# A Helical Minibinder on the Surface of a RidA Family Protein

The surface that this minibinder covers on its target, a RidA family protein from the Bacteroidota/Chlorobiota group, consists of two helices and nearby loops. One helix is rich in charged side chains, while the other ends in small residues and leads into an alanine-rich loop. All structures and binding effects described here are computed, and none has been measured in the laboratory.

Target sequence: MKSTFSLLSIVFLLAGCAASRQYFTDEKVIGPYTPAVRVGDVLYASGQIAMKPGTTELAGDDIEIQVRQVMENIKAVLARAGATMDDVVQCTVYLKDMKDFAKMNQIYGSYFAAGRAPTRTTVEVSNLPRNARVEITAVAHK

Starting binder, 88 residues: NPASEAGALNPNGELYTEEEKKAMKAELDELFGIWGAKNERYAELQAESRERGDEEPTEDEKQIVAEIDAVAKIIRAKTEVYLAALNQ

Backbone model:
Amino acid sequence: MKSTFSLLSIVFLLAGCAASRQYFTDEKVIGPYTPAVRVGDVLYASGQIAMKPGTTELAGDDIEIQVRQVMENIKAVLARAGATMDDVVQCTVYLKDMKDFAKMNQIYGSYFAAGRAPTRTTVEVSNLPRNARVEITAVAHK
Amino acid sequence: NPASEAGALNPNGELYTEEEKKAMKAELDELFGIWGAKNERYAELQAESRERGDEEPTEDEKQIVAEIDAVAKIIRAKTEVYLAALNQ
């Protein structure tokens, strides 16, 4: 009787430790990636380039247009997962040319509450997909 | 209704003209100028507060933060319309 009770208790404790994982995608994804994956309270969003919604075409060649479109694409991905820009705790910015930093920074900053912008790293890279000038990733916590 | 993807229509129910898109850009540029000047002012207030050793935001800091956030809301709303017009 006591040994049967002990075995049942051990099995019960082991069964309760699985972490949840949820995938958020859409039919326009081209390639082997998921737009967002939630693991517990953390949402990992794929990097965004300035693709027009529902297409594979960039919104334009101008860095201002591209940053605006990237930030709107991030908002849309987060919204599908029930998150907002206020939930973003980390961004990484990839620039084709560091001379674009000031214009990128100005537009990027307008998407966050004053004094509450996420952590950030910005680097220059040799290339980005589709010859984009900017790519931005986001991690959110809700 | 994917209006933001399929070419948002102007208040007359028509596609945005090149003149309208240029005006939207000019308005956004002006708003970013205002937003930028307010952020510069906030940075100055923060530097002064740090030099004094303040532990809490001053009333001037709170006021400028509220102003920055109000302008940013307007910028974001107008950006959505502008991108829709460009993507028509």

The target's charged helix presents Glu64, Ile65, Arg68, Gln69 and Glu72. Its other helix contributes the stretch from Gln106 to Tyr111, followed by the loop from Phe112 to Gly115. The binder lays its second and third helices across this surface. Each variant is made from the best design so far and compared with it.

## Ser110 and the adjoining loop

The change A72R is predicted to bind better than the starting design. Ala72, on the binder's third helix, only grazes target Ser110. Arginine reaches further, lying against target Ser110, Phe112 and Ala113 and hydrogen bonding to the backbone of Phe112. Its long stem and hydrogen-bond-donating tip probably suit the end of a helix, where backbone carbonyls are often exposed. Although binder Phe32 loses its contact with target Arg68, this becomes the best design so far.

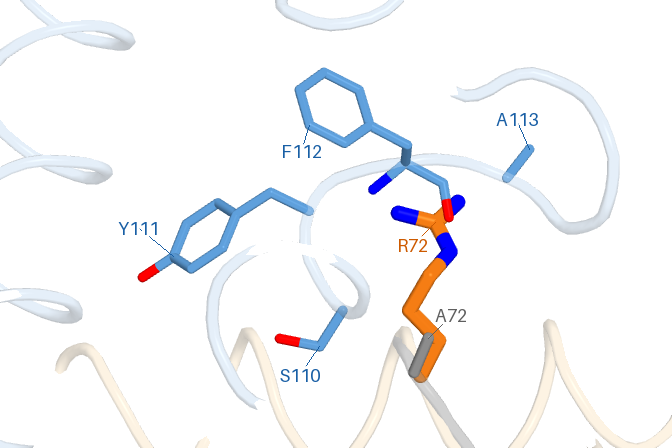
A72R beside target Ser110, Phe112 and Ala113, with the old side chain in gray, the new one in orange and target residues in blue. Each close-up shows one of several predicted models, with close polar atoms joined by dashes; the text follows the consensus of the predictions, so the two can differ.

W35L+R72L+I75L comes out far behind in the prediction, with no reliable placement on the target. In the best design so far, Trp35 on the second helix covers target Gly109 and Ser110, and Ile75 on the third just brushes Ser110. Leucine offers neither the flat face of tryptophan nor the hydrogen bonding of arginine, and either loss could matter.

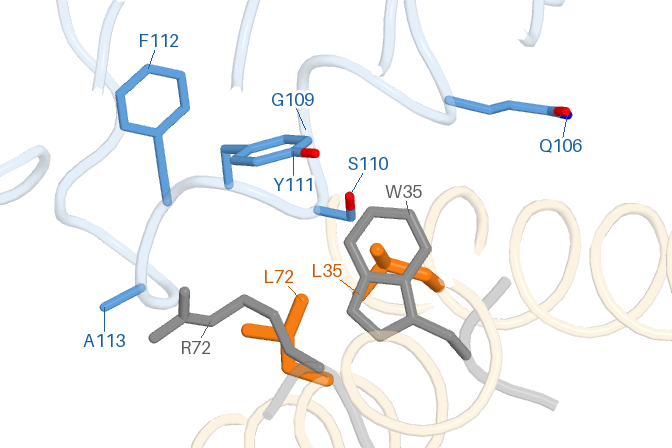
R72L and W35L near target Gly109, Ser110, Phe112 and Ala113.

For W35S+I68M, predicted affinity is much lower. Serine removes the ring from binder position 35, while methionine puts a more flexible chain where binder Ile68 rests against target Ala114. The modelled complex is too uncertain to reveal new contacts, and the two effects cannot be separated.

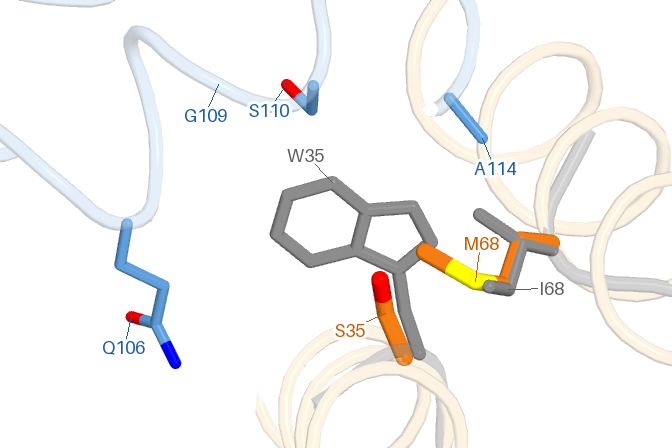
W35S and I68M, superimposed on the earlier design's pose, with target Gly109, Ser110 and Ala114.

D69I+R76Y is expected to reduce affinity greatly. Before these third-helix changes, Asp69 contacts target Ala113 and hydrogen bonds to the backbone of Ala114, while Arg76 lies against target Tyr111, near the similarly charged Lys75. No dependable arrangement emerges afterwards. Isoleucine cannot make the side-chain hydrogen bond, and any relief of repulsion by tyrosine appears insufficient to rescue the pair.

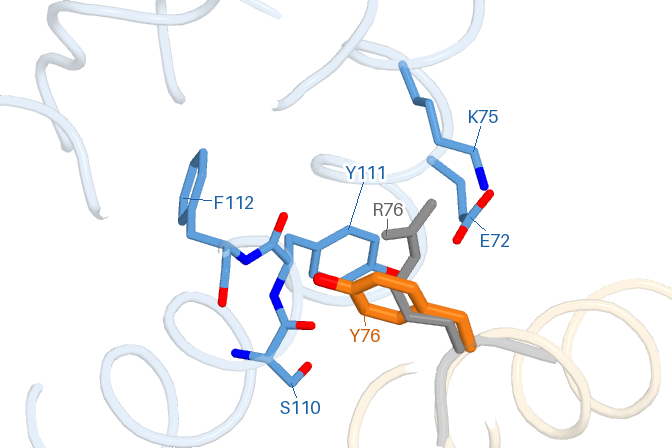
R76Y, overlaid on the earlier design's pose, with target Glu72, Lys75 and Tyr111.

## Across the two target helices

The variant R72F+E80H+L83E is predicted to bind far worse, and its position on the target is unresolved. It gives up the hydrogen bonding of binder Arg72 and the salt bridge from binder Glu80 to target Lys75. It also introduces a charge at binder position 83, where leucine nestles among target Arg68, Gln69 and Glu72. Any of these could contribute.

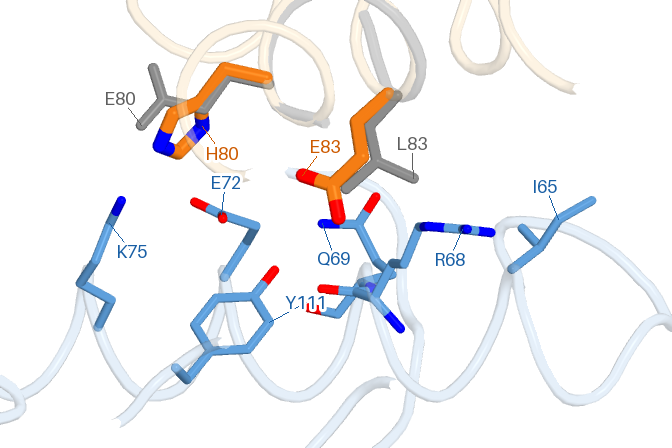
L83E and E80H, placed on the earlier design's pose, with target Arg68, Gln69, Glu72 and Lys75.

With F32N+W35D+D69K, predicted affinity is again far lower. Binder Phe32 ordinarily sits against target Gln106, Ile107 and Ser110, forming an aromatic patch with Trp35 a helical turn away. Both rings give way to small polar groups, and lysine cannot accept a hydrogen bond from the target loop as aspartate can. These losses plausibly explain why no well-defined complex is found.

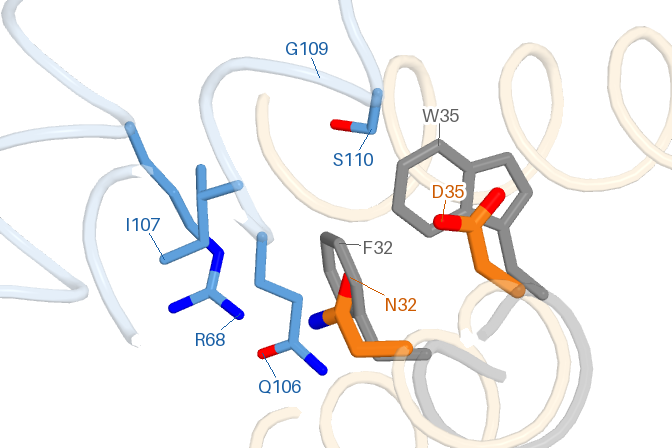
F32N and W35D, superimposed on the earlier design's pose, with target Gln106, Ile107, Gly109 and Ser110.

W35N alone comes out far behind in the prediction. Replacing this binder tryptophan is enough to leave the binding mode uncertain. Target Gly109 has no side chain and Ser110 only a short one, so the likely explanation is that a broad ring covers this shallow patch in a way that small, polar asparagine cannot.

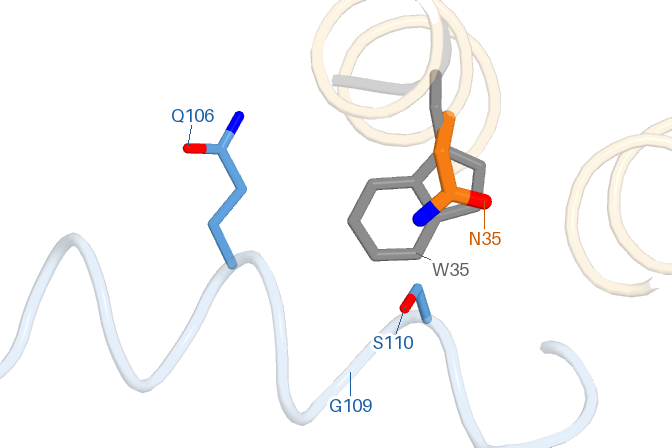
W35N opposite target Gln106, Gly109 and Ser110.

Together, W35Y+R72S+E80Y are expected to reduce affinity sharply, and they yield no trustworthy model of the interface. Tyrosine keeps a ring at binder position 35, but serine lacks the reach of Arg72, and Tyr80 cannot form a salt bridge with target Lys75. The result therefore does not show whether Tyr35 would be tolerated alone.

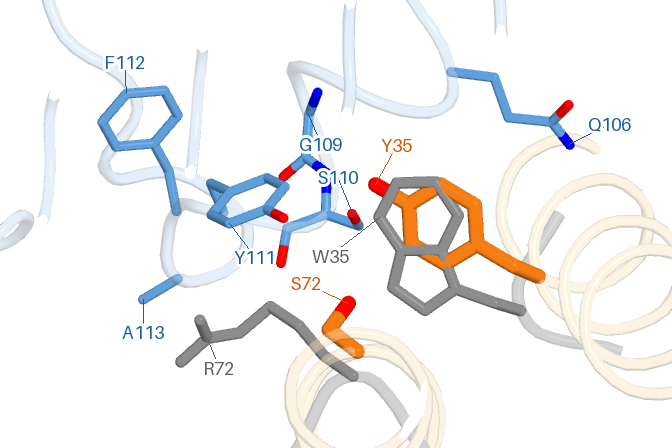
W35Y and R72S with target Gly109, Ser110, Phe112 and Ala113.

R72E+N87S is predicted to bind much worse. Glutamate reverses the charge at binder position 72 and cannot donate a hydrogen bond to the target backbone. Serine shortens binder Asn87, which touches target Lys52 and hydrogen bonds to Gln69. Distant parts of the interface are thus altered at once, and there is no reliable structure to show which matters more.

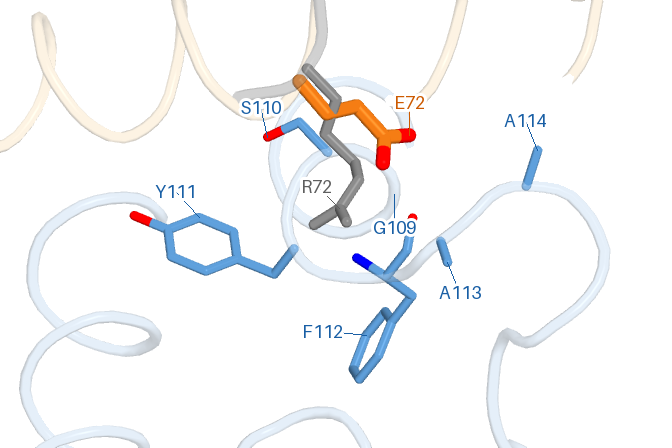
R72E, overlaid on the earlier design's pose, with the target segment from Gly109 to Ala114.

## The charged helix around Arg68

Predicted affinity is far lower for L83R. Binder Leu83 fits between target Arg68, Gln69 and Glu72, whose polar tips sit on nonpolar stems. Arginine might seem a natural partner for Glu72, yet the variant has no settled placement. A bulky charged group is probably costly to bury here, particularly beside the target's Arg68.

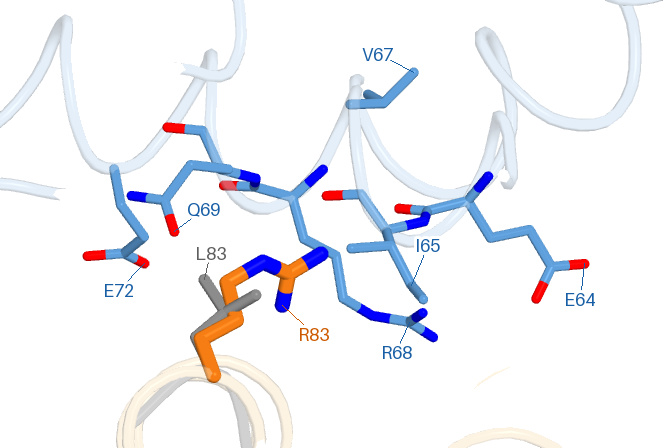
L83R, placed on the earlier design's pose, among target Ile65, Arg68, Gln69 and Glu72.

F32W+D69F+R76G falls far behind in the prediction, leaving the new contacts unknown. It enlarges the ring facing target Gln106, Ile107 and Ser110, removes the side chain that hydrogen bonds to target Ala114, and strips away the one resting on target Tyr111. Glycine may also destabilize the binder's third helix.

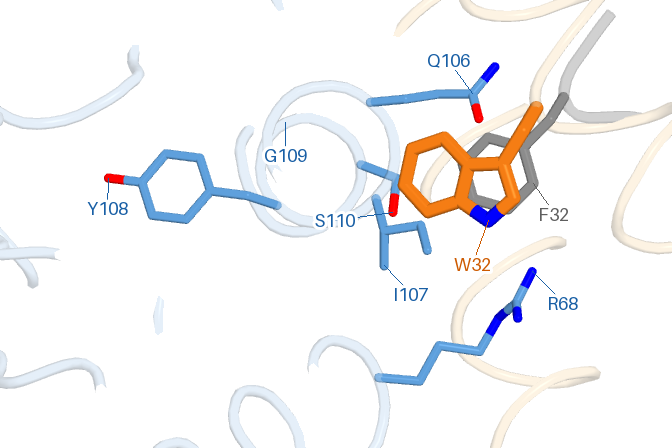
F32W, superimposed on the earlier design's pose, with target Arg68, Gln106, Ile107 and Ser110.

The pair I75M+L83K is expected to reduce affinity greatly, and no convincing complex results. Binder Ile75 makes only glancing contact with target Ser110, whereas Leu83 is well seated on the charged helix. Lysine is the likelier cause, since the variants with glutamate or arginine at position 83 also fare poorly, although methionine may contribute.

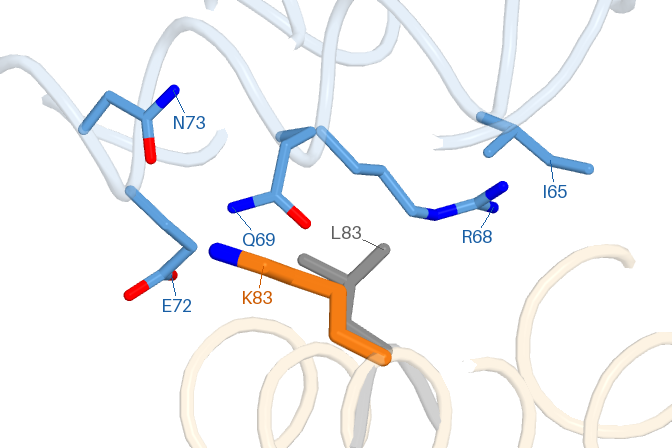
L83K, overlaid on the earlier design's pose, with target Arg68, Gln69 and Glu72.

D29E+E80R+Y82F is predicted to bind far worse. Binder position 29 stays acidic near target Glu64, and position 82, at the fringe of target Arg68, loses its hydroxyl. Binder Glu80 lies between target Glu72 and Lys75, so reversing its charge may simply exchange one repulsion for another while breaking a salt bridge. The variant's geometry is too uncertain to confirm this.

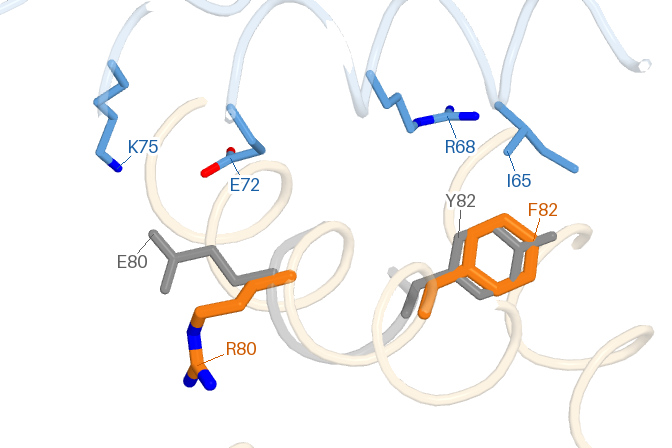
E80R and Y82F with target Ile65, Arg68, Glu72 and Lys75.

For T79D+N87S, predicted affinity is much higher. Binder Thr79 already lies against target Arg68, and aspartate keeps that contact while adding a salt bridge. Binder Arg72 also gains a hydrogen bond to the backbone of target Ser110. Binder Ser87, by contrast, loses the contact with target Lys52 and the hydrogen bond to Gln69. The new charge pair is a plausible source of the gain, although T79D is not tested alone. Both changes are carried forward.

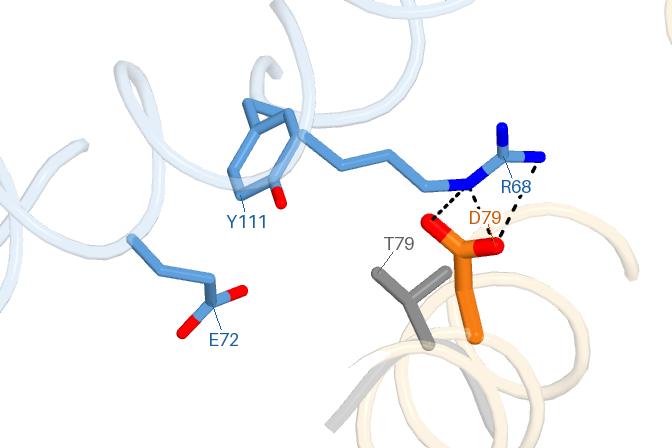
T79D with target Arg68, Glu72 and Tyr111.

## From Gln106 to Ala114, and the edge at Lys52

F32I comes out far behind the best design so far in the prediction. Binder Phe32 spans target Gln106, Ile107 and Ser110, but isoleucine retains only Gln106. The hydrogen bond from binder Arg72 to the Ser110 backbone disappears too. Hydrophobicity alone seems insufficient here, and the ring's reach may help seat neighbouring parts of the binder.

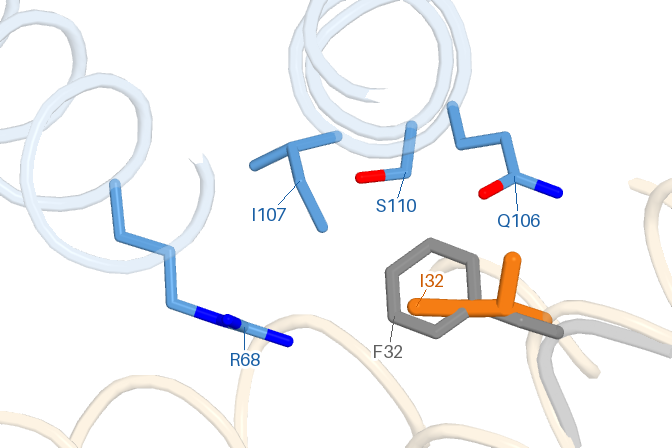
F32I with target Arg68, Gln106, Ile107 and Ser110.

P2S+R72K is predicted to bind worse. Position 2, in the binder's first helix, has no persistent target contact with either side chain. Lys72 still touches target Ser110, but loses Phe112, Ala113 and the backbone hydrogen bonds, and a new contact between binder Tyr42 and target Ala114 does not compensate. Since the charge is preserved, arginine's broad guanidinium group is probably what matters, though an effect of P2S cannot be excluded.

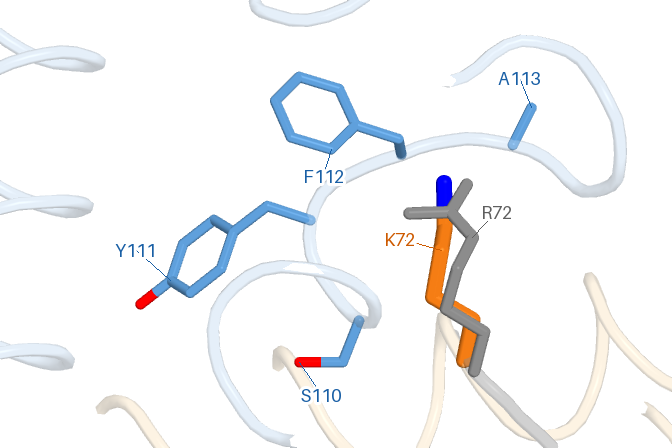
R72K beside target Ser110, Tyr111, Phe112 and Ala113.

W35F+D69N+S87N is expected to enhance affinity. Binder Phe35 covers target Gly109 and Ser110 as tryptophan does, suggesting that a smaller ring suffices. Binder Asn69 keeps the contact with target Ala113 and the hydrogen bond to the Ala114 backbone without carrying a charge. Restoring binder Asn87 recovers the contact with target Lys52 and the hydrogen bond to Gln69. That is the most visible difference, but the gain belongs to the combination, which becomes the best design so far.

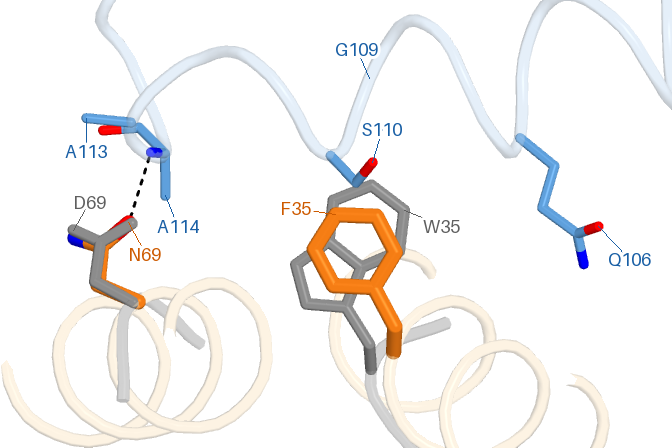
W35F and D69N with target Gly109, Ser110, Ala113 and Ala114.

With R72A+N87H, predicted affinity is much lower. Binder His87 preserves the interactions with target Lys52 and Gln69 and also reaches Ala59. Binder Ala72, however, merely skims target Ser110, losing the hydrogen bond to its backbone and the contacts with Phe112 and Ala113. Given the earlier result for A72R alone, removing arginine is the likelier cause, and neither change is kept.

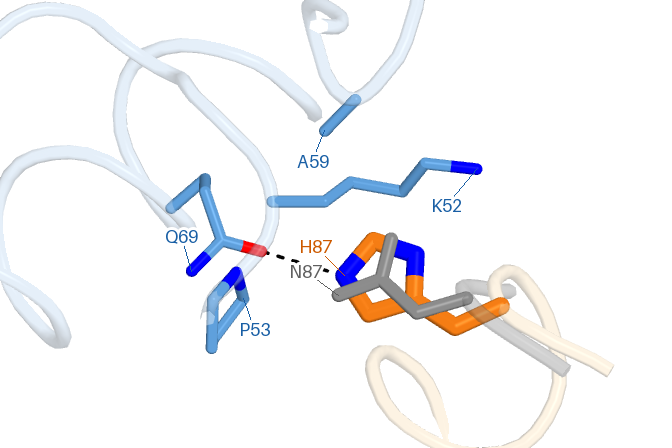
N87H with target Lys52, Pro53, Ala59 and Gln69.

## The interface as a whole

The best design overall carries W35F+D69N+A72R+T79D, with position 87 back to its original asparagine. It is predicted to bind far better than the starting design, and its interface is modelled with confidence.

Final binder sequence: NPASEAGALNPNGELYTEEEKKAMKAELDELFGIFGAKNERYAELQAESRERGDEEPTEDEKQIVAEINAVRKIIRAKDEVYLAALNQ

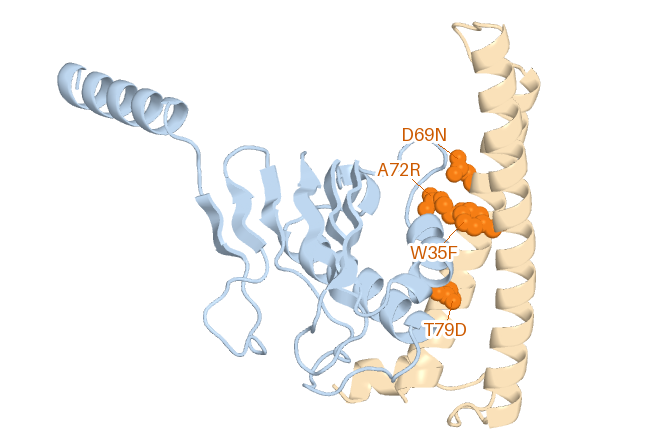
The final complex, with the target in pale blue, the binder in pale orange and side chains that differ from the start as orange spheres.

Over the target's Gln106 to Ser110 stretch, the predictions favor aromatic rings from the binder: phenylalanine at position 32, and phenylalanine or tryptophan at 35. Where that helix gives way to the loop, they favor side chains that hydrogen bond to the target backbone, with arginine at 72 and asparagine or aspartate at 69. Along the charged helix, the preferred combination is binder Asp79 paired with target Arg68, nonpolar Leu83 among the long target side chains, and Asn87 reaching target Lys52 and Gln69.

The clearest choices to avoid, each predicted to be costly alone, are isoleucine at binder position 32, asparagine at 35 and arginine at 83. Combined changes argue more tentatively against other nonaromatic residues at 35, other charges at 83, and replacing Arg72, even with lysine.